Tuning a minibinder against an archaeal riboflavin kinase

The target, a riboflavin kinase from Archaea: MRLRGKVASGLGVGRYYISREGYRRQFSERLGLDPIPGTLNLKLDRPFVLDDSDPDSIRIEGFIEEGRSFGACICRPVRIGGIRGAIVRPERTSYSATLLELVAPVNLREALGLSDGDEVEVVLEGPGDKERRR

The starting design, a 63-residue minibinder: MTYMEQIKNAKTLREVVSLALEVKKDDAFEDKAIRKAGRKAYFKYMDEDPELNSLYLLGGQND

Modelled complex:
Amino acid sequence: MRLRGKVASGLGVGRYYISREGYRRQFSERLGLDPIPGTLNLKLDRPFVLDDSDPDSIRIEGFIEEGRSFGACICRPVRIGGIRGAIVRPERTSYSATLLELVAPVNLREALGLSDGDEVEVVLEGPGDKERRR
Amino acid sequence: MTYMEQIKNAKTLREVVSLALEVKKDDAFEDKAIRKAGRKAYFKYMDEDPELNSLYLLGGQND
């Protein structure tokens, strides 16, 4: 499955959240992913909402860190320009269905030469003969 | 009222988040001053509502 959208800027608070040890440990353990702090935002051409019932979805559990509560997220492994990353959707988000947040082990803007408004394609890792899972 | 004025007037995390979603919808975060003001307001109130705080990964991989 392929999603298409335009790069967009947000508040930049995703860097703070992706820096939390509780999220970073689970990205490593559950997705085999070591994302840099931050998310890439896309405005999708069509609505897409990642669903818990999707067998390729991976849950990141909520936790408490330094007295703060951090919520659960639903994730899906993807490729962006051949780079392996993940969609991250907070479990109780009020985001529009056309807003997508991505994490990756490299800065996607730099690696792919992206600026706000540029179109990018996200390839969801799907079922089939692939042994890639979670 | 401008987005900058609305951000300055926000008094709760819920208000900041609602504004951030509207600003994203209108692509107004290209304005770095609006982004900086929004981020400052977010962190000012982020502990006010722990459940709402846990709902967001409002990000960018830029500075």
């Amino acid at each position: 499955m392929r999603l298409r959208g335009k790069v967009a800027s947000g508040l930049g608070v995703g860097r703070y959240y992706i820096s939390r040890e509780g999220y970073r440990r689970q990205f490593s353990e559950r997705l085999g992913l070591d994302p840099i702090p931050g998310t890439l935002n896309l405005k999708l051409d069509r609505p897409f909402v990642l669903d818990d019932s999707d067998p390729d979805s991976i849950r990141i559990e909520g936790f408490i860190e330094e007295g703060r509560s951090f919520g659960a997220c639903i994730c899906r492994p993807v490729r962006i320009g051949g780079i392996r990353g993940a969609i991250v959707r907070p479990e109780r988000t009020s985001y529009s269905a056309t807003l997508l947040e991505l994490v990756a082990p490299v800065n996607l803007r730099e690696a792919l030469g992206l600026s706000d408004g540029d179109e990018v394609e996200v390839v969801l890792e799907g079922p089939g003969d692939k042994e890639r899972r979670r | 009222m401008t987005y900058m004025e609305q951000i300055k007037n926000a008094k709760t995390l819920r208000e900041v988040v609602s504004l951030a979603l509207e600003v994203k919808k209108d692509d107004a975060f290209e304005d770095k001053a609006i982004r900086k003001a929004g981020r400052k307001a977010y962190f000012k109130y982020m502990d006010e509502d722990p459940e709402l705080n846990s709902l967001y990964l409002l990000g960018g991989q830029n500075d």

The site centers on the target's S9-G10-L11-G12 loop and the following helix, which carries V13, Y16 and Y17. Two binder helices and the loop between them sit against this surface, while the binder's C-terminal tail runs past target Y95 toward T39 and N107. All structures and effects described here are computed by a structural model, so they are plausible but have not been measured. Each candidate makes one substitution in the best design so far and is compared with it.

What does A20->V do? Binder A20, in the second helix, rests against target L11.

Result: Predicted binding is about the same, and A20 stays. The model cannot place this candidate reliably, so how the larger valine would meet L11 is unclear.

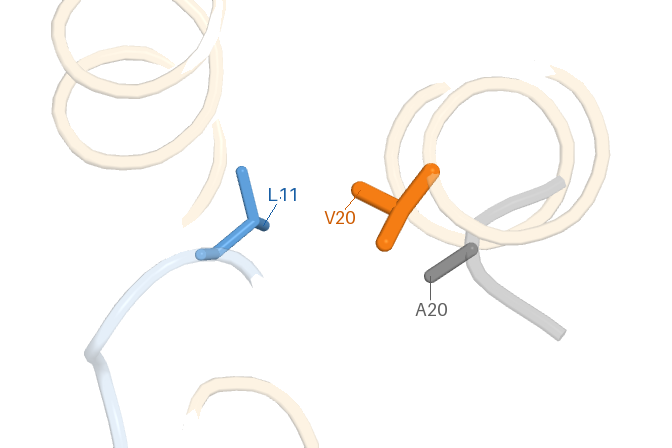
A20->V near target L11, with the old side chain gray, the new one orange and target residues blue. Throughout, dashed lines are the polar contacts of just the one model drawn; the text follows the consensus of the predictions, so the two can differ.

How does G59->D fare? Binder G59, in the tail, hydrogen-bonds through its backbone to target G10, T39 and N41.

Result: The substitution is computed to be neutral and is not kept. The aspartate forms a salt bridge with target R109 and hydrogen-bonds to G10, G12 and T39. Binder L57 and L58 lose contacts with target P90 and Y95, respectively, which may cancel the benefit.

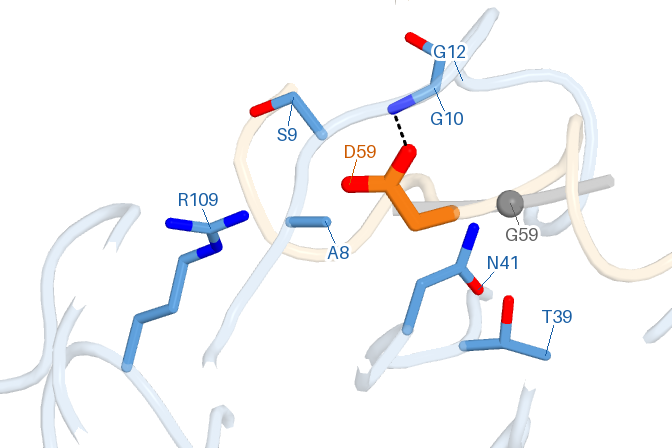
G59->D among target S9, G10, G12, T39, N41 and R109.

Does N62->D make a difference? Binder N62, near the tail's tip, only grazes target S9 and R109.

Result: The prediction hardly moves, so N62 remains. The aspartate just brushes target R15 and R109, probably too loosely for the opposite charges to matter.

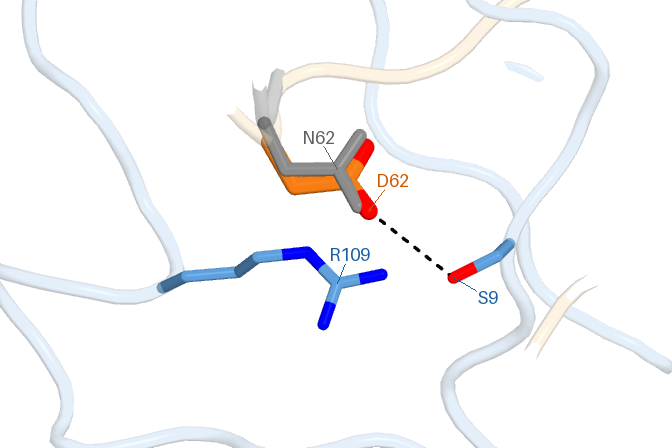
N62->D near target S9 and R109.

What happens with Q61->H? In the tail, binder Q61 lies against target G38, T39, L40, N107 and L108, with hydrogen bonds to T39, N107 and L108.

Result: By the model, this candidate is about as likely to bind, and Q61 stays. Its placement is uncertain, leaving open whether histidine can take over glutamine's contacts.

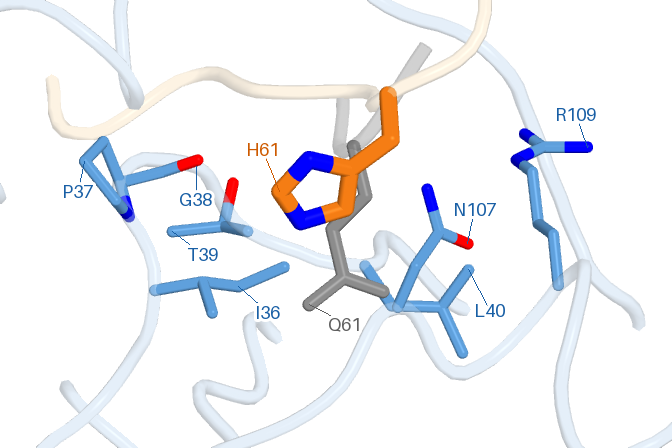
Q61->H with target G38, T39, L40 and N107.

What about G59->T? This puts a branched side chain where the binder's backbone bonds to target G10, T39 and N41.

Result: There is no clear predicted gain or loss, and the starting design stands. The model settles on no dependable arrangement, so contacts cannot explain the outcome.

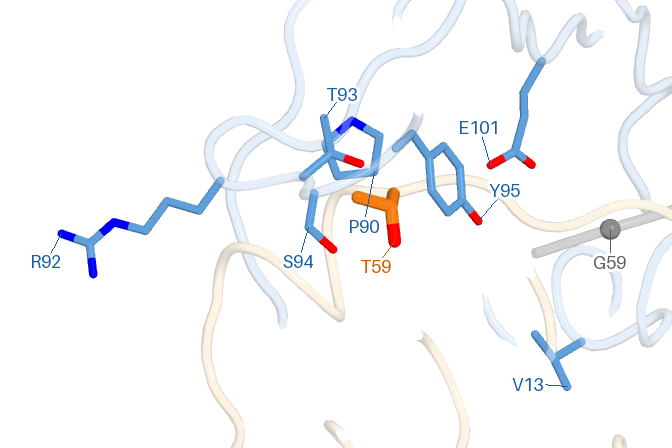
G59->T, laid onto the earlier design's pose, with target V13, P90, R92, Y95 and E101.

What does reversing a charge with E30->R do? Binder E30, in the loop after the second helix, sits close to target D116, which is also negative.

Result: The candidate is predicted to bind more tightly, and R30 is carried forward. The arginine rests against D116, so relief of charge repulsion is a likely reason. Binder M46 and S54 also gain contact with target Y17, while binder L58 loses its links to target V13 and Y95.

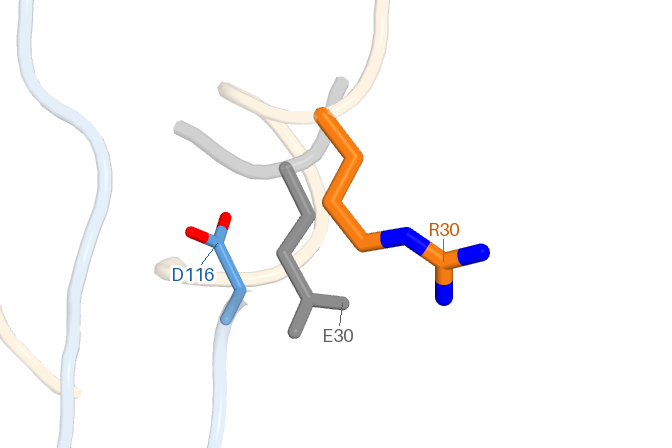
E30->R beside target D116.

How does the design respond to Y42->V? Binder Y42, in the third helix, touches target L11, V13 and Y17 and hydrogen-bonds to Y17.

Result: This is a predicted loss, so Y42 is retained. Valine reaches only V13, and binder S54 lets go of target Y17 and G71. A short side chain without a hydroxyl apparently cannot span this patch as tyrosine does.

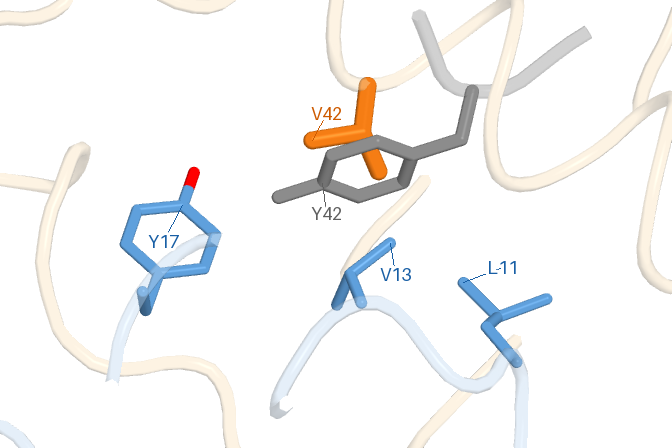
Y42->V with target L11, V13 and Y17.

What comes of K24->F? Binder K24, in the second helix, has no consistent contact with the target.

Result: The substitution is computed to be favorable and joins R30 in the best design so far. The phenylalanine nestles among target A8, S9, G10, N41, K43 and L99, and the backbones of binder F24 and K25 hydrogen-bond to K43. Binder R30 now forms a salt bridge with target D116. The ring probably helps by burying surface that the flexible, charged lysine leaves uncovered.

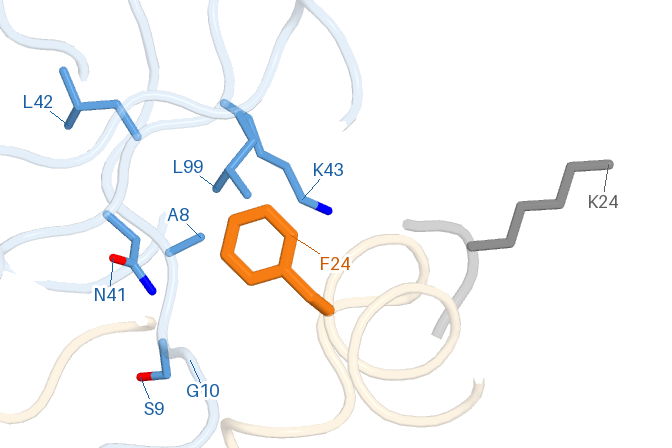
K24->F, with the old binder laid onto the new pose, among target A8, S9, G10, N41, K43 and L99.

What is the effect of M46->E? Binder M46, in the third helix, leans on target Y16 and R68.

Result: The candidate is predicted to bind more weakly and is dropped. Glutamate keeps the Y16 contact and adds a salt bridge to target R68 and a hydrogen bond to Y17, but binder F24 and L57 lose backbone hydrogen bonds. Stripping water from a charge here may cost more than the new bonds repay.

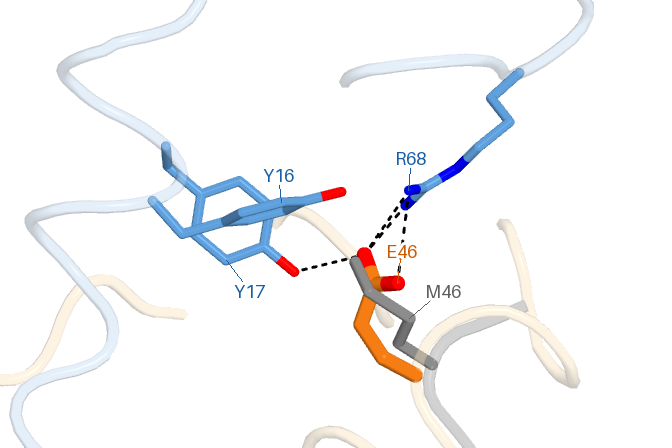
M46->E beside target Y16, Y17 and R68.

How does the tail take L57->P? In the best design so far, the backbone of binder L57 hydrogen-bonds to target Y95.

Result: Binding is less likely, by the model, and L57 stays. Proline touches target L11 instead, binder G59 loses backbone bonds to target R15 and T39, and binder R30 loses its salt bridge. With its rigid ring and no backbone NH, proline probably forces the tail onto a less suitable path.

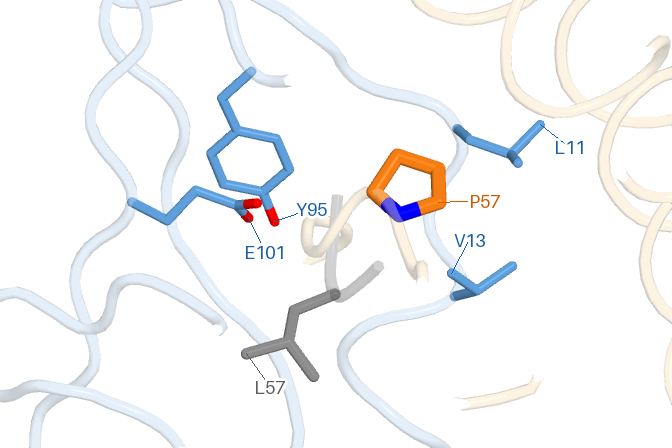
L57->P, with the old binder laid onto the new pose, near target L11, V13, Y95 and E101.

What does A20->E change? At this stage, binder A20 is only in glancing contact with target L11.

Result: The predicted loss is large, and alanine remains. Glutamate presses against L11 and hydrogen-bonds to target Y95, while binder L57 loses its bond to Y95 and binder R30 its salt bridge. Since valine is roughly neutral in the starting design, the likely trouble is a longer, charged side chain beside the hydrophobic L11.

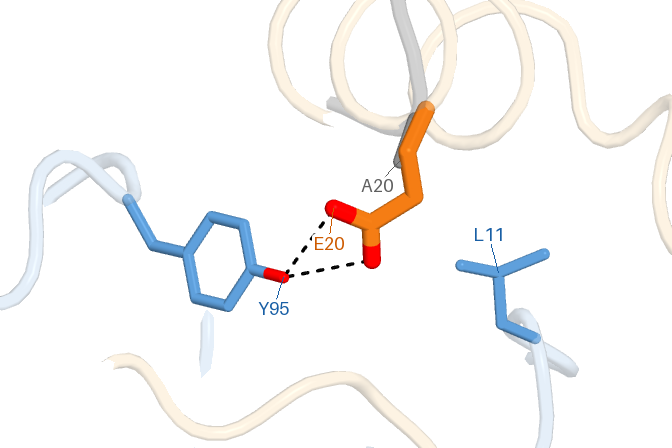
A20->E with target L11 and Y95.

Where does L55->S lead? Binder L55, in the tail, currently contacts the target through a backbone hydrogen bond to Y95.

Result: This candidate is more likely to bind, by the model, so S55 is kept alongside F24 and R30. The serine's backbone bonds to target T93, and binder M46, N53 and S54 close in on target Y17. A small polar residue may let the tail settle better, with the benefit coming through its neighbors.

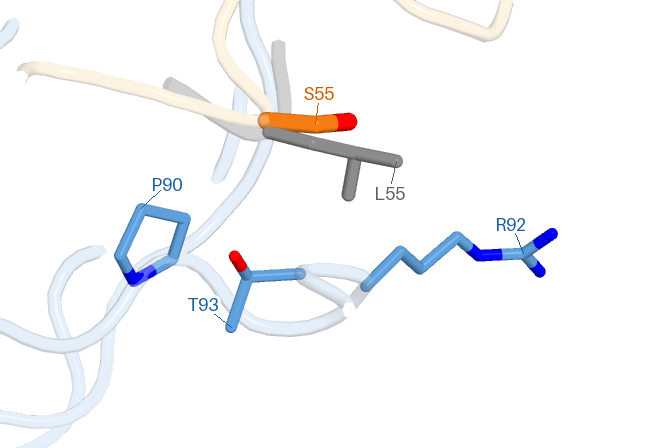
L55->S near target P90, R92 and T93.

What follows from D26->P? Binder D26, at the end of the second helix, lightly brushes target K43.

Result: The substitution is computed to be strongly unfavorable and is discarded. Proline makes no lasting target contact. Binder F24 no longer packs against K43, and binder N53 and L57 lose contacts with target Y17 and V13, respectively. Proline may distort the helix end that positions F24.

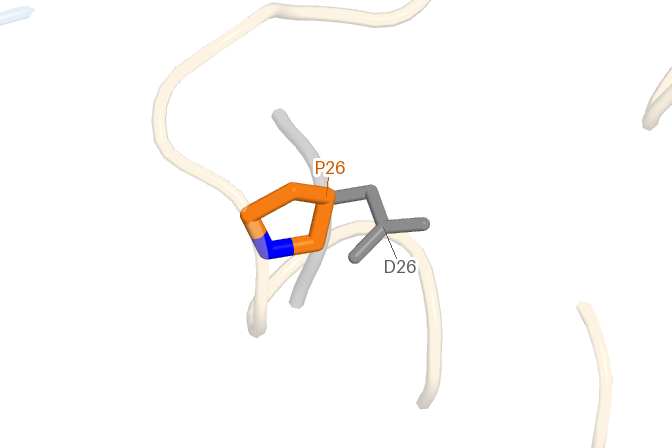
D26->P, with no target residue close enough to be drawn.

How does F29->L compare? Binder F29, in the loop between the second and third helices, covers target S9, G10 and L11.

Result: Weaker binding is predicted, so F29 stays. Leucine touches the same residues, but packing is lost between binder R39 and target L11, and between binder N53 and target Y17. A flat ring may fit this stretch of backbone better than a branched side chain.

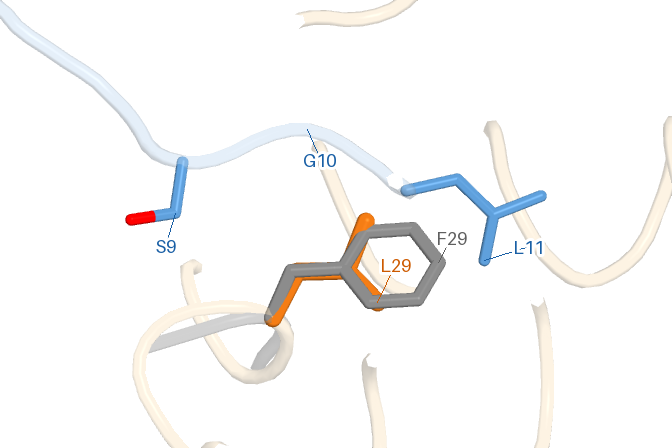
F29->L with target S9, G10 and L11.

And R35->Y? Binder R35, in the third helix, only skims target S9, G10 and L11.

Result: The candidate is predicted to bind much more weakly and is set aside. Tyrosine sits against target G10, L11 and G12. Binder R39 trades packing against G12 for a hydrogen bond, and binder N62 loses its bond to target S9. These modest shifts do not explain so large a loss.

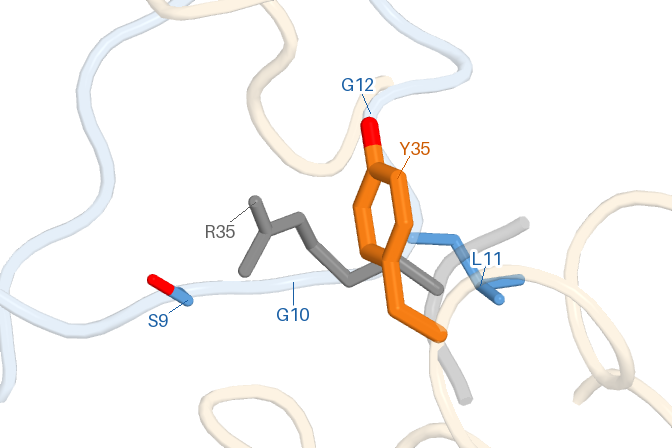
R35->Y beside target S9, G10, L11 and G12.

What does F29->P do? It replaces the binder ring lying over target S9, G10 and L11 with a residue that restricts the backbone.

Result: By the model, binding is far less likely, and F29 is retained. Proline has no stable contact with the target, and binder R30, L57 and L58 each lose an interaction. Leaving the target loop uncovered, perhaps with a bent binder backbone, would explain why proline fares worse than leucine.

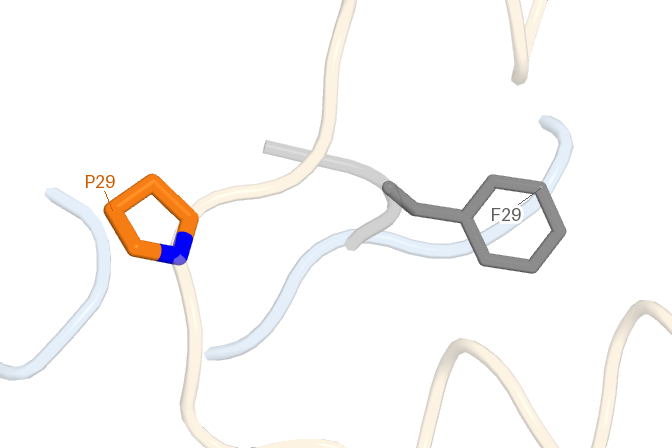
F29->P, with the old binder laid onto the new pose and no target residue close enough to be drawn.

How does Q61->E turn out? Binder Q61 now lies against target I36, G38, T39 and N107, and hydrogen-bonds to N107 and the backbone of L108.

Result: It is a predicted loss, and Q61 stays. Glutamate keeps the backbone bond to N107 but turns to a salt bridge with target R15, giving up the original packing and the L108 bond. That niche seems to suit a neutral side chain better than a negative one.

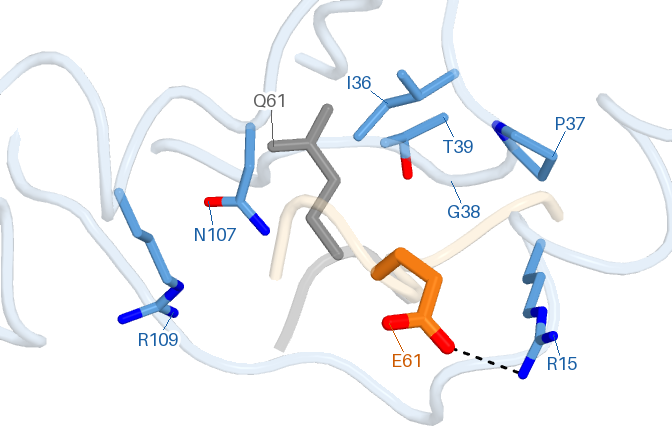
Q61->E among target R15, I36, G38, T39 and N107.

The best design overall is K24->F/E30->R/L55->S. It is predicted to bind much more tightly than the start, and the model is confident about its interface.

Its sequence: MTYMEQIKNAKTLREVVSLALEVFKDDAFRDKAIRKAGRKAYFKYMDEDPELNSSYLLGGQND

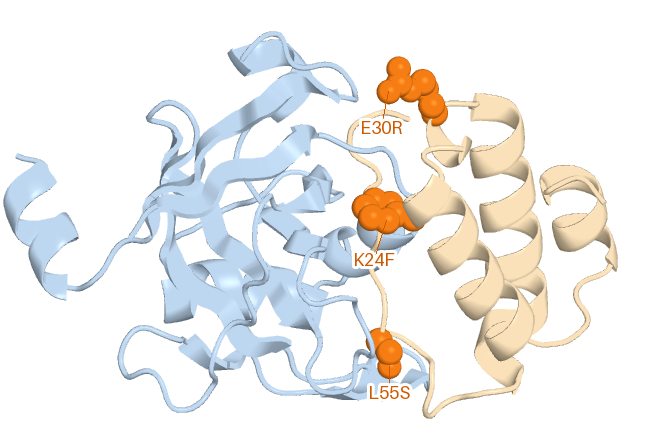
The final complex, with the target pale blue, the binder pale orange and the side chains of K24->F/E30->R/L55->S as orange spheres.

What does this target want from a binder? The predictions favor aromatic side chains around its S9 to Y17 stretch: binder F24 by target A8, K43 and L99, binder F29 over target S9 to L11, and binder Y42 across target L11, V13 and Y17. Binder F43 and M46 extend this nonpolar face over target Y16. At the edge, arginine is preferred to glutamate at binder position 30, facing target D116.

In the tail, the predictions favor a small polar serine at binder position 55, leucine over proline at 57, and a neutral residue such as glutamine at 61. The backbone from L57 to G59 supplies much of the modelled hydrogen bonding. On the binder, the predictions argue against glutamate at 20, 46 and 61, proline at 26, 29 and 57, tyrosine at 35, and smaller aliphatic replacements for the rings at 29 and 42. A new salt bridge or hydrogen bond does not by itself bring a predicted gain, so each needs weighing against the contacts it displaces.